The surface we are looking at belongs to a polyketide cyclase/dehydrase from Aureobasidium pullulans. It is built from strands, loops and a helical stretch, with leucines and aromatic side chains lying among lysines and asparagines. Covering it is a helical minibinder of 87 residues.

Here is the target: MPKVYTSIEIAAPPAVVREKFLDFEQISKYAPNSYVHKLAAPEGKIVKDLIAGDIMHVSLNKGKVNFNPIVLENTPRKFCWRGNLFGLFAGDHAFRFEPVGSDENKTLFIQEEDFLGLFGWTMGKSWLAKQLGAMKNTEKNYKGFNEDLKAWVEGSAAVSET

And here is the starting binder: DEEFEANYRAAGSPGAADQQWNMVKFLFNGGDDDDADPNDPDKPHSLEQFLAFLQEDLKDPDFDPKLRKILKNRIKVLEKIIRVRNQ

The predicted pose of the binder on its target:
Amino acid sequence: MPKVYTSIEIAAPPAVVREKFLDFEQISKYAPNSYVHKLAAPEGKIVKDLIAGDIMHVSLNKGKVNFNPIVLENTPRKFCWRGNLFGLFAGDHAFRFEPVGSDENKTLFIQEEDFLGLFGWTMGKSWLAKQLGAMKNTEKNYKGFNEDLKAWVEGSAAVSET
Amino acid sequence: DEEFEANYRAAGSPGAADQQWNMVKFLFNGGDDDDADPNDPDKPHSLEQFLAFLQEDLKDPDFDPKLRKILKNRIKVLEKIIRVRNQ
Repeated sequence: MPKVYTSIEIAAPPAVVREKFLDFEQISKYAPNSYVHKLAAPEGKIVKDLIAGDIMHVSLNKGKVNFNPIVLENTPRKFCWRGNLFGLFAGDHAFRFEPVGSDENKTLFIQEEDFLGLFGWTMGKSWLAKQLGAMKNTEKNYKGFNEDLKAWVEGSAAVSET
Repeated sequence: DEEFEANYRAAGSPGAADQQWNMVKFLFNGGDDDDADPNDPDKPHSLEQFLAFLQEDLKDPDFDPKLRKILKNRIKVLEKIIRVRNQ
């Protein structure tokens, strides 16, 4: 199965990184140029109370790509959804908050996707199979978001008393 | 087939062609038309070209049988999107 995997070290504990990430309303402020435009829980539901089976809203590419994935996991180590982009492609999109060895003050933040549907099953020399090699744009998008989150989390800790 | 029926119904909606094109650009062209190489034979520059790529894949007798139904259904939805846009 095709997979995209990206990671970045963030100088903050996993619980802090997760709490910052789950503050979805801040995404437009810290990541205004990210491929992620908006993440939202259903009306009346608190993001950290999302559980497997809940429907959420995801908006990508400046609001041009919108879908309502199903939450698969919301734990201290992982936030994951299963999406289906207009019946074209499906995938499990995960954000993970892992400790870095024994260092409680560092997080390995992972953003990854396991592709299902047409991308996940396409093999051989077909046009669809050739597109698997074009996943570099997806990696760039994930890395850009990861860097924006890192800067925000680490910059929040460095906010001066001036 | 519930997914297909919902997608086929939505294909008749206003803006369906724009939404589909935005999806294709996001998935295959990096989201920005200016980054697409017009001479790259594997990059779709229209919904018609995207449809043609999928139709050629469907003709491959070695295309994964599990995926063939999904591909046929996607082609039907895309054909309706283009047909409605052109009306």

Binder helix 2 lies against the target's Val65, Leu85 and Phe89, helix 3 meets its Trp127, and helices 1 and 4 reach its Phe86. Nobody has measured binding here; every structure and outcome is a computed prediction. We compare each variant with the current lead, which at first is the starting design.

We begin with L27I, which is predicted to be tolerated. Leucine at this helix 2 position rests on the target's Phe89, and so does isoleucine. They are equally large and similarly hydrophobic, so the branching seems to matter little. As with any tie, we keep the current lead.

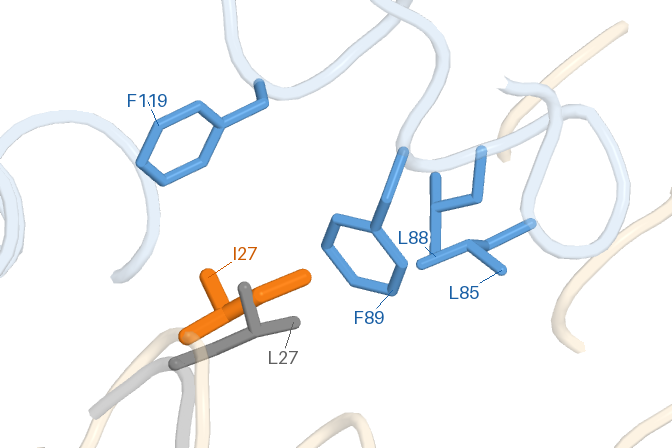
L27I beside target Leu85, Leu88, Phe89 and Phe119, with the old side chain gray, the new one orange and the target's residues blue. These views use one predicted model apiece and draw its polar contacts as dashes; the discussion ignores those that don't recur across predictions.

Now take F26R with K43F. The predicted loss is large, and we drop both. The binder's Phe26 sits among the target's Tyr35, Leu60, Asn61 and Val65, while its Lys43 has no steady partner. The variant cannot be placed reliably, so we have no new contacts to read. A charge in that mostly nonpolar patch is a plausible cause, though the substitutions are not tested apart.

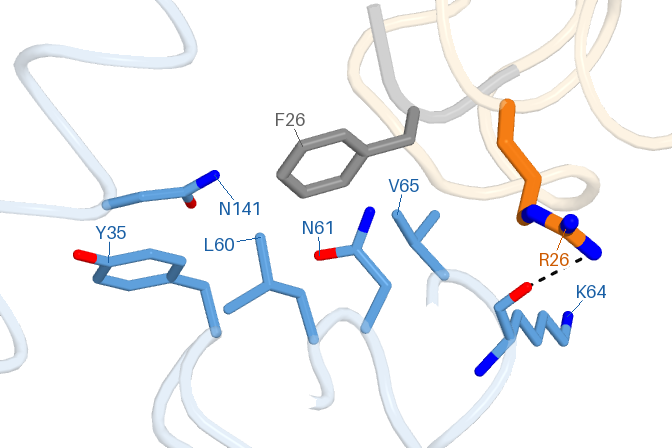
F26R among target Tyr35, Leu60, Asn61 and Val65.

With D57L, the design is about as likely to bind as before, by the model. Asp57, on binder helix 3, hydrogen-bonds to the backbone of target Trp127 and Leu128. Leucine cannot do that, and in a shifted pose it meets target Leu118 and Trp121 instead. New hydrophobic contact may offset the lost bonds. Aspartate stays.

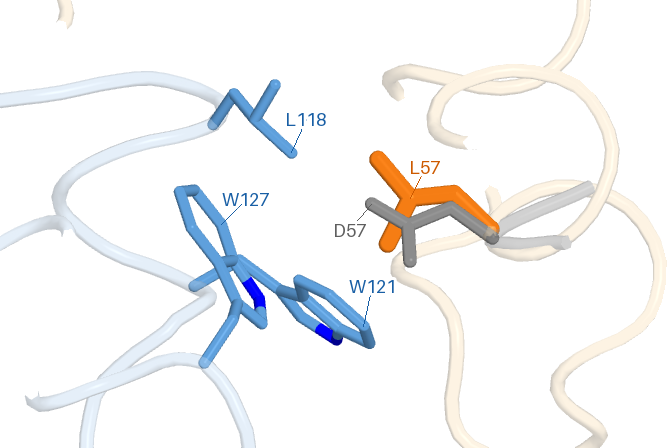
D57L near target Leu118, Trp121 and Trp127, with the old binder superimposed on the new pose.

In helix 1, E3Q brings neither a predicted gain nor a loss. The glutamate hydrogen-bonds to target Asn84, whereas glutamine simply leans on it. Elsewhere, binder Gln19 picks up a bond to the backbone of target Asn66. The original bond looks dispensable or replaceable, and the current lead stands.

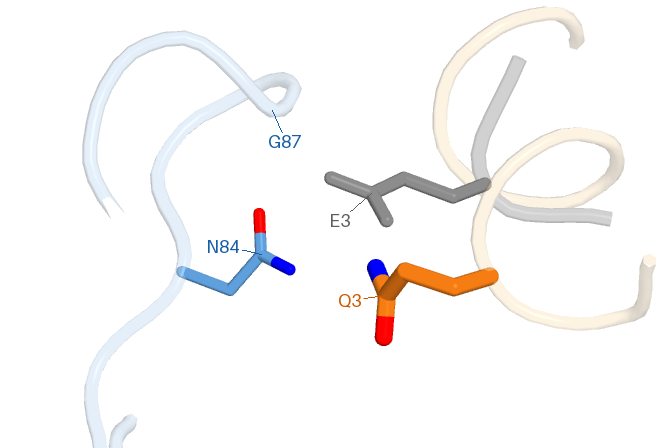
E3Q next to target Asn84 and Gly87.

The next variant pairs F28R with D57E, and it is expected to reduce affinity. Binder Phe28 touches the target's Phe89, Phe119, Trp127 and Gln131, and binder Asp57 makes the backbone bonds we just saw. No trustworthy pose emerges afterwards. Arginine may suit that aromatic cluster poorly, or the longer glutamate may misplace its carboxylate. We keep neither.

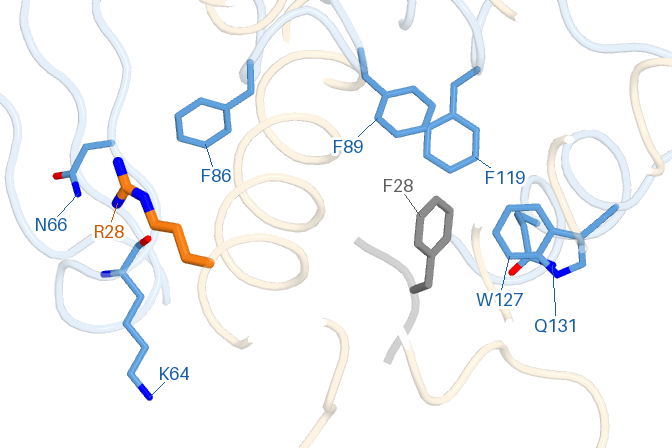
F28R with target residues including Phe89, Phe119, Trp127 and Gln131, the variant overlaid on the earlier pose.

Combine N22L and F53I, and the modelled interface deteriorates sharply. In the current lead, Asn22 lies against target Lys64 and Phe53 against target Trp127. The variant's placement is uncertain, so we can only suspect the loss of an aromatic partner for the tryptophan, or of a polar neighbour for the lysine. Both substitutions are set aside.

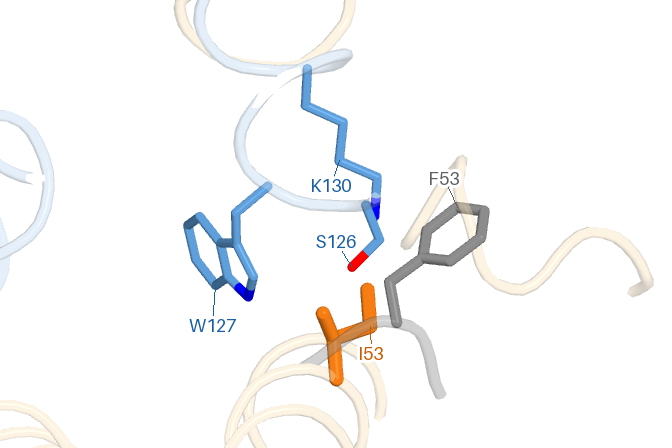
F53I alongside target Ser126, Trp127 and Lys130.

Back in helix 1, N7M leaves predicted affinity about where it was. Methionine touches target Phe86 just as asparagine does, while binder Leu67 loses touch with target Trp121. A greasier neighbour for the ring apparently buys nothing overall, so asparagine remains.

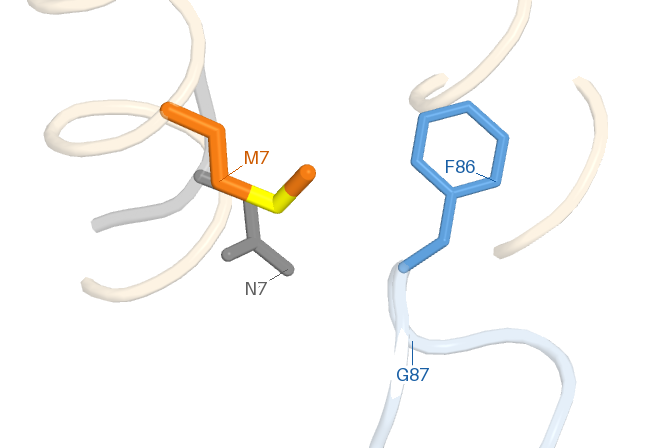
N7M by target Phe86 and Gly87.

Next come P44F and R74S together, and the predicted gain is large. Binder position 44 exchanges proline's contact with target Trp127 for phenylalanine's with target Lys130. On helix 4, arginine's hydrogen bond to the backbone of target Phe86 goes, and serine sits against target Leu88 and Leu118. The pose shifts, bringing binder Ala10 and Ala16 onto that Phe86. Removing a long, charged side chain may let the binder settle on this nonpolar surface, but we cannot credit either substitution alone. Both enter the current lead.

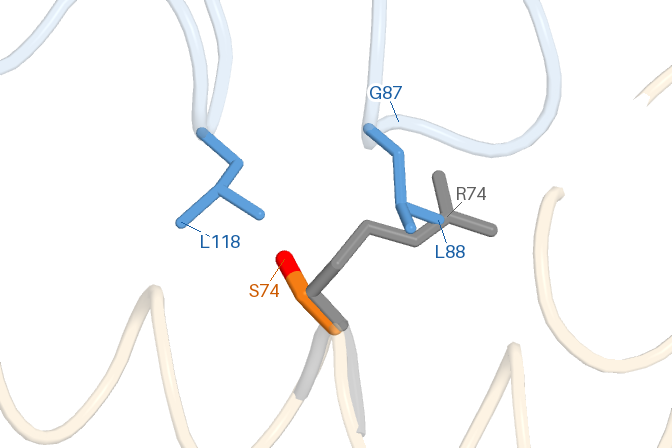
R74S near target Gly87, Leu88 and Leu118, with the old binder superimposed on the new pose.

On that background, L71F is predicted to be neutral. The binder's leucine only grazes target Leu118 and Met123, and the larger ring makes fuller contact with both. The contacts don't explain why this earns nothing, and we retain leucine.

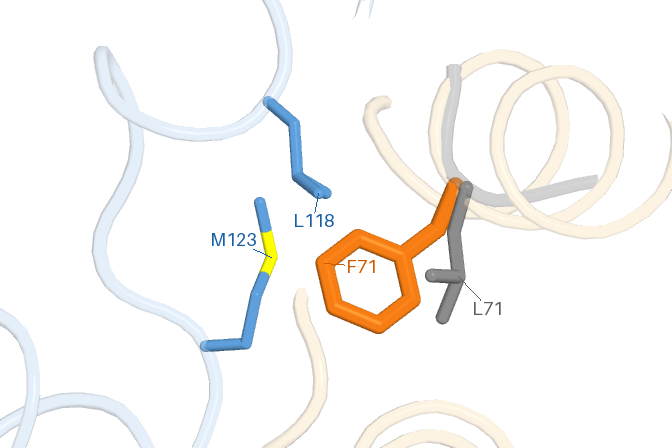
L71F facing target Leu118 and Met123.

Q19L with D33W is predicted to be severely damaging. Binder Gln19 hydrogen-bonds to the backbone of target Asn66, and binder Asp33, in a loop, forms a salt bridge with target Lys64. Leucine cannot make that bond, tryptophan has no charge, and the model finds no convincing pose. One or both polar links probably matter, and the current lead keeps them.

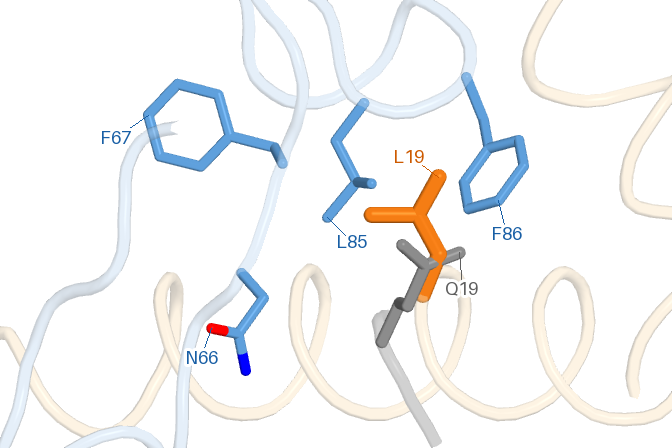
Q19L with target Asn66, Phe67, Leu85 and Phe86, the variant overlaid on the earlier pose.

A variant carrying N22D and F26S is far less likely to bind, by the model. Binder Asn22 now hydrogen-bonds to the backbone of target Lys64, and aspartate hardly reaches that residue. Serine gives up the ring's packing on target Tyr35 and Leu60 and only brushes Asn61 and Val65. An emptied hydrophobic patch could explain it, as could the lost bond. Neither substitution goes forward.

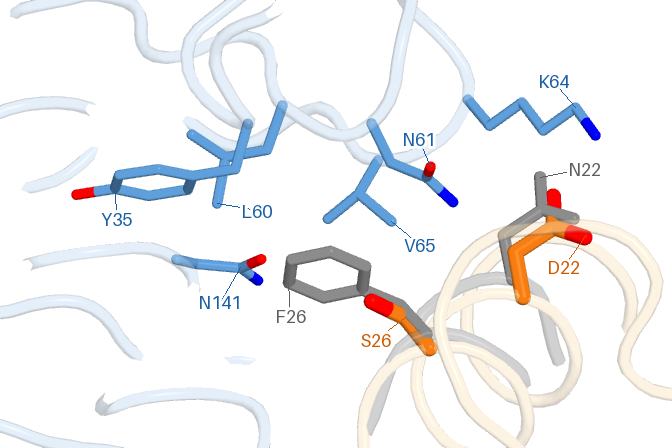
F26S and N22D among target Tyr35, Leu60, Asn61, Lys64 and Val65.

For L27G plus F53V, we see a steep predicted loss. Glycine removes the side chain that covers target Phe89, and may also loosen helix 2. Valine still reaches target Trp127 but lacks phenylalanine's contacts with target Ser126 and Lys130. Thinner hydrophobic packing is the likely cost, and we discard the pair.

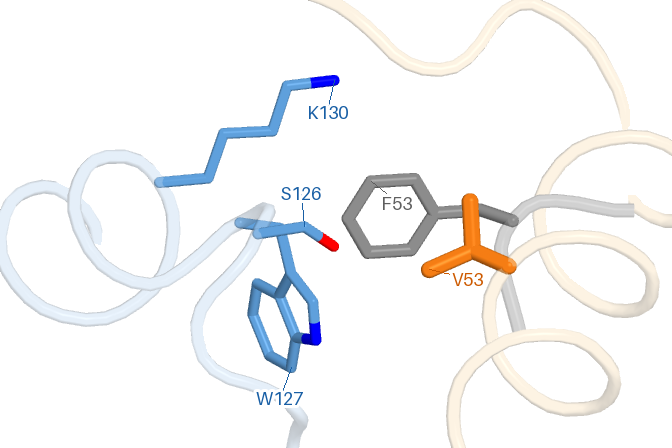
F53V alongside target Ser126, Trp127 and Lys130.

With Q20T alone, the modelled interface improves. Glutamine, on binder helix 2, presses on target Phe86 and Phe89, whereas threonine only skims target Leu85, Phe86 and Leu88. So added contact is not the explanation. Perhaps a long polar amide is costly to bury among these nonpolar residues. Thr20 joins the current lead.

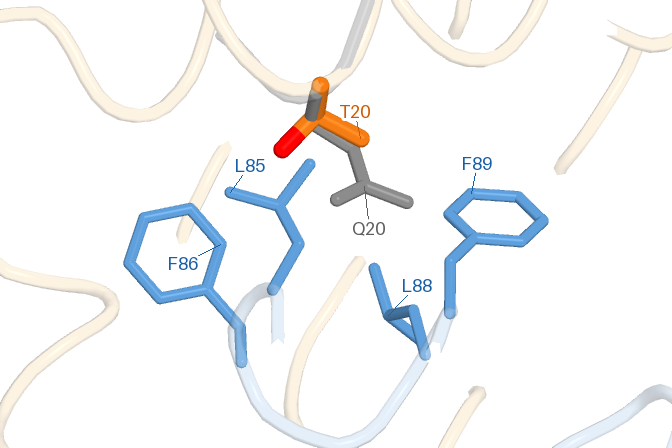
Q20T amid target Leu85, Phe86, Leu88 and Phe89.

Then we have N7L with V77F, a pair expected to reduce affinity. In the present pose, binder Asn7 hydrogen-bonds to target Asn84 and the backbone of Gly87; leucine keeps only the contact with target Phe86. On helix 4, phenylalanine retains valine's contact with target Leu88 and also reaches Phe86. Meanwhile binder Gln19 loses its backbone bond to the target. Lost hydrogen bonds may outweigh the added packing, and the current lead is unchanged.

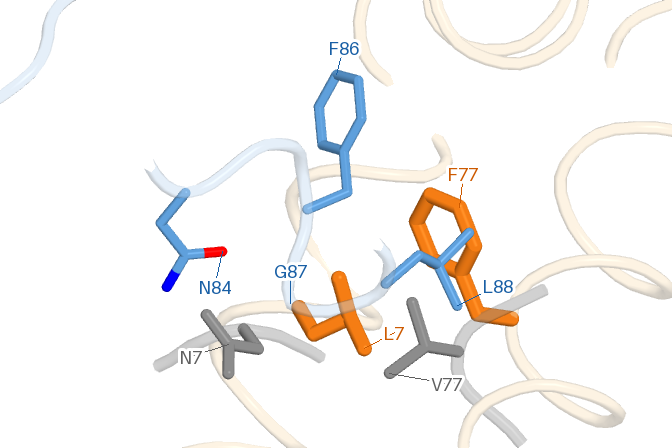
N7L and V77F around target Asn84, Phe86, Gly87 and Leu88.

L67V and I81M, both on helix 4, are predicted to be tolerated. Valine keeps leucine's contact with target Trp121 and adds Met123, while methionine takes over from isoleucine on target Phe86. These nonpolar exchanges appear roughly equivalent, and we do not adopt them.

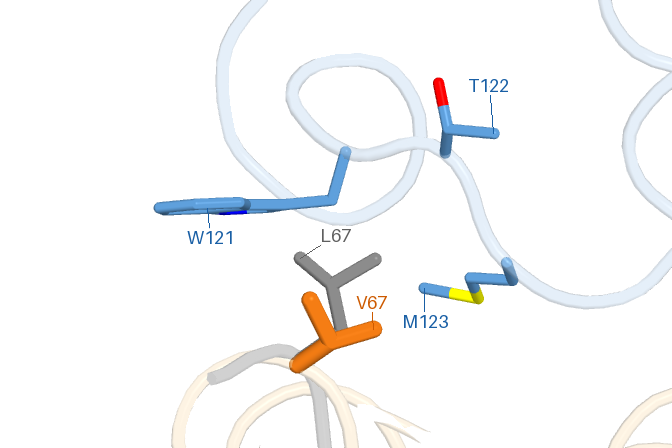
L67V beside target Trp121, Thr122 and Met123.

In the loop before that helix, F63L makes no appreciable difference to predicted binding. The phenylalanine touches target Met123, and leucine finds no lasting partner. Binder Asp64 and Lys66 come onto target Trp121, however, which may compensate. Phenylalanine stays.

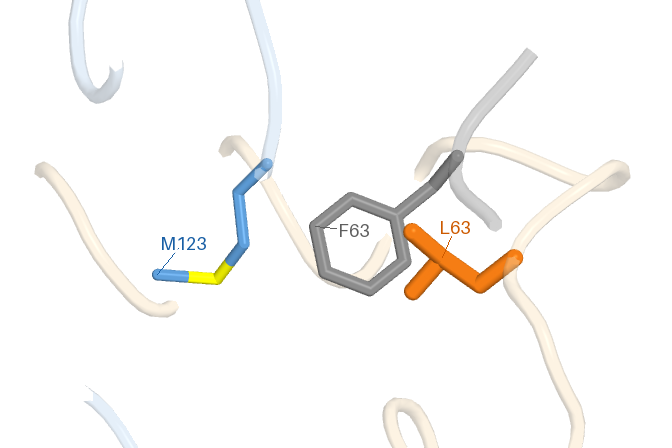
F63L near target Met123.

Put in L67K, and the design is no more or less likely to bind, by the model. Lysine lies on target Trp121 as leucine does, and also reaches Met123. Presumably its hydrocarbon stem supplies the contact while its charged tip stays in water. We carry on with leucine.

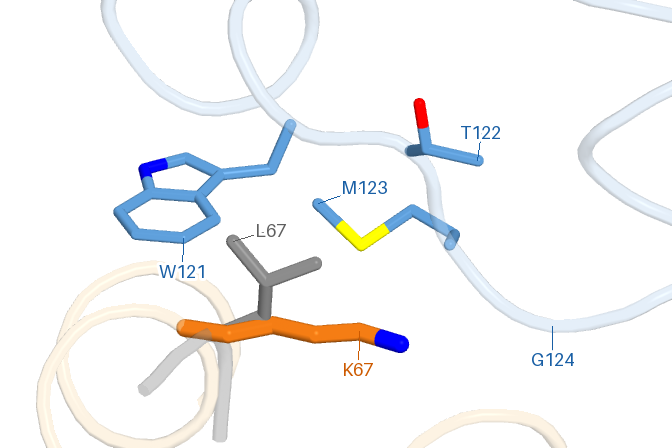
L67K along target Trp121, Thr122, Met123 and Gly124.

With F44I and F50M, the modelled interface holds steady. Isoleucine replaces the ring against target Lys130, and methionine, on helix 3, preserves the contact with target Phe89 while adding Trp127. Neither binder position seems to need an aromatic ring, and the current lead stays as it is.

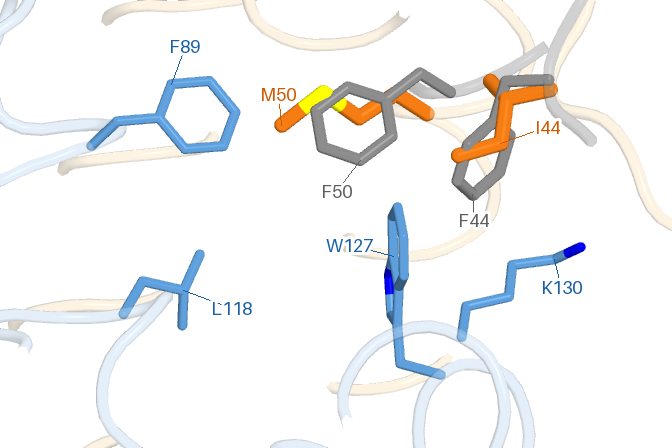
F50M and F44I with target Phe89, Leu118, Trp127 and Lys130.

The best design overall, then, carries Q20T, P44F and R74S. Its interface is modelled with confidence, and it is predicted to be far more likely to bind than the start.

Here is its sequence: DEEFEANYRAAGSPGAADQTWNMVKFLFNGGDDDDADPNDPDKFHSLEQFLAFLQEDLKDPDFDPKLRKILKNSIKVLEKIIRVRNQ

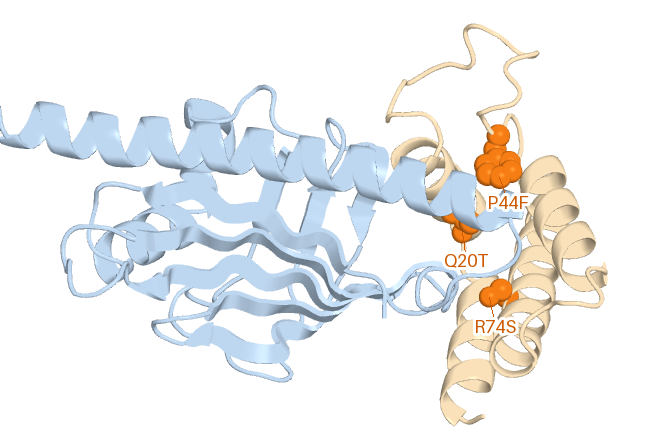
The whole final complex, with the target pale blue, the binder pale orange and the side chains changed by Q20T, P44F and R74S as orange spheres.

So what does this target want? The predictions favor a core of large hydrophobic side chains: binder Phe26 against target Tyr35, Leu60 and Val65, binder Leu27 and Phe28 over target Phe89 and Phe119, and binder Phe53 on target Trp127. Around it they favor matched polar groups, with the binder's Asn7, Gln19 and Asn22 making hydrogen bonds and its Asp33 pairing with target Lys64. The losses that point to these positions all come from paired substitutions, so each individual assignment is an inference.

Near target Phe86 and Leu88, the predictions favor small side chains: threonine at binder position 20, and serine at 74, the latter tested only together with P44F. Binder positions 44, 50, 63, 67, 71 and 81 accept other hydrophobic residues, and 67 even takes lysine. What the model suggests avoiding is shrinking or charging the hydrophobic core, and trading the polar contacts around it for extra nonpolar bulk.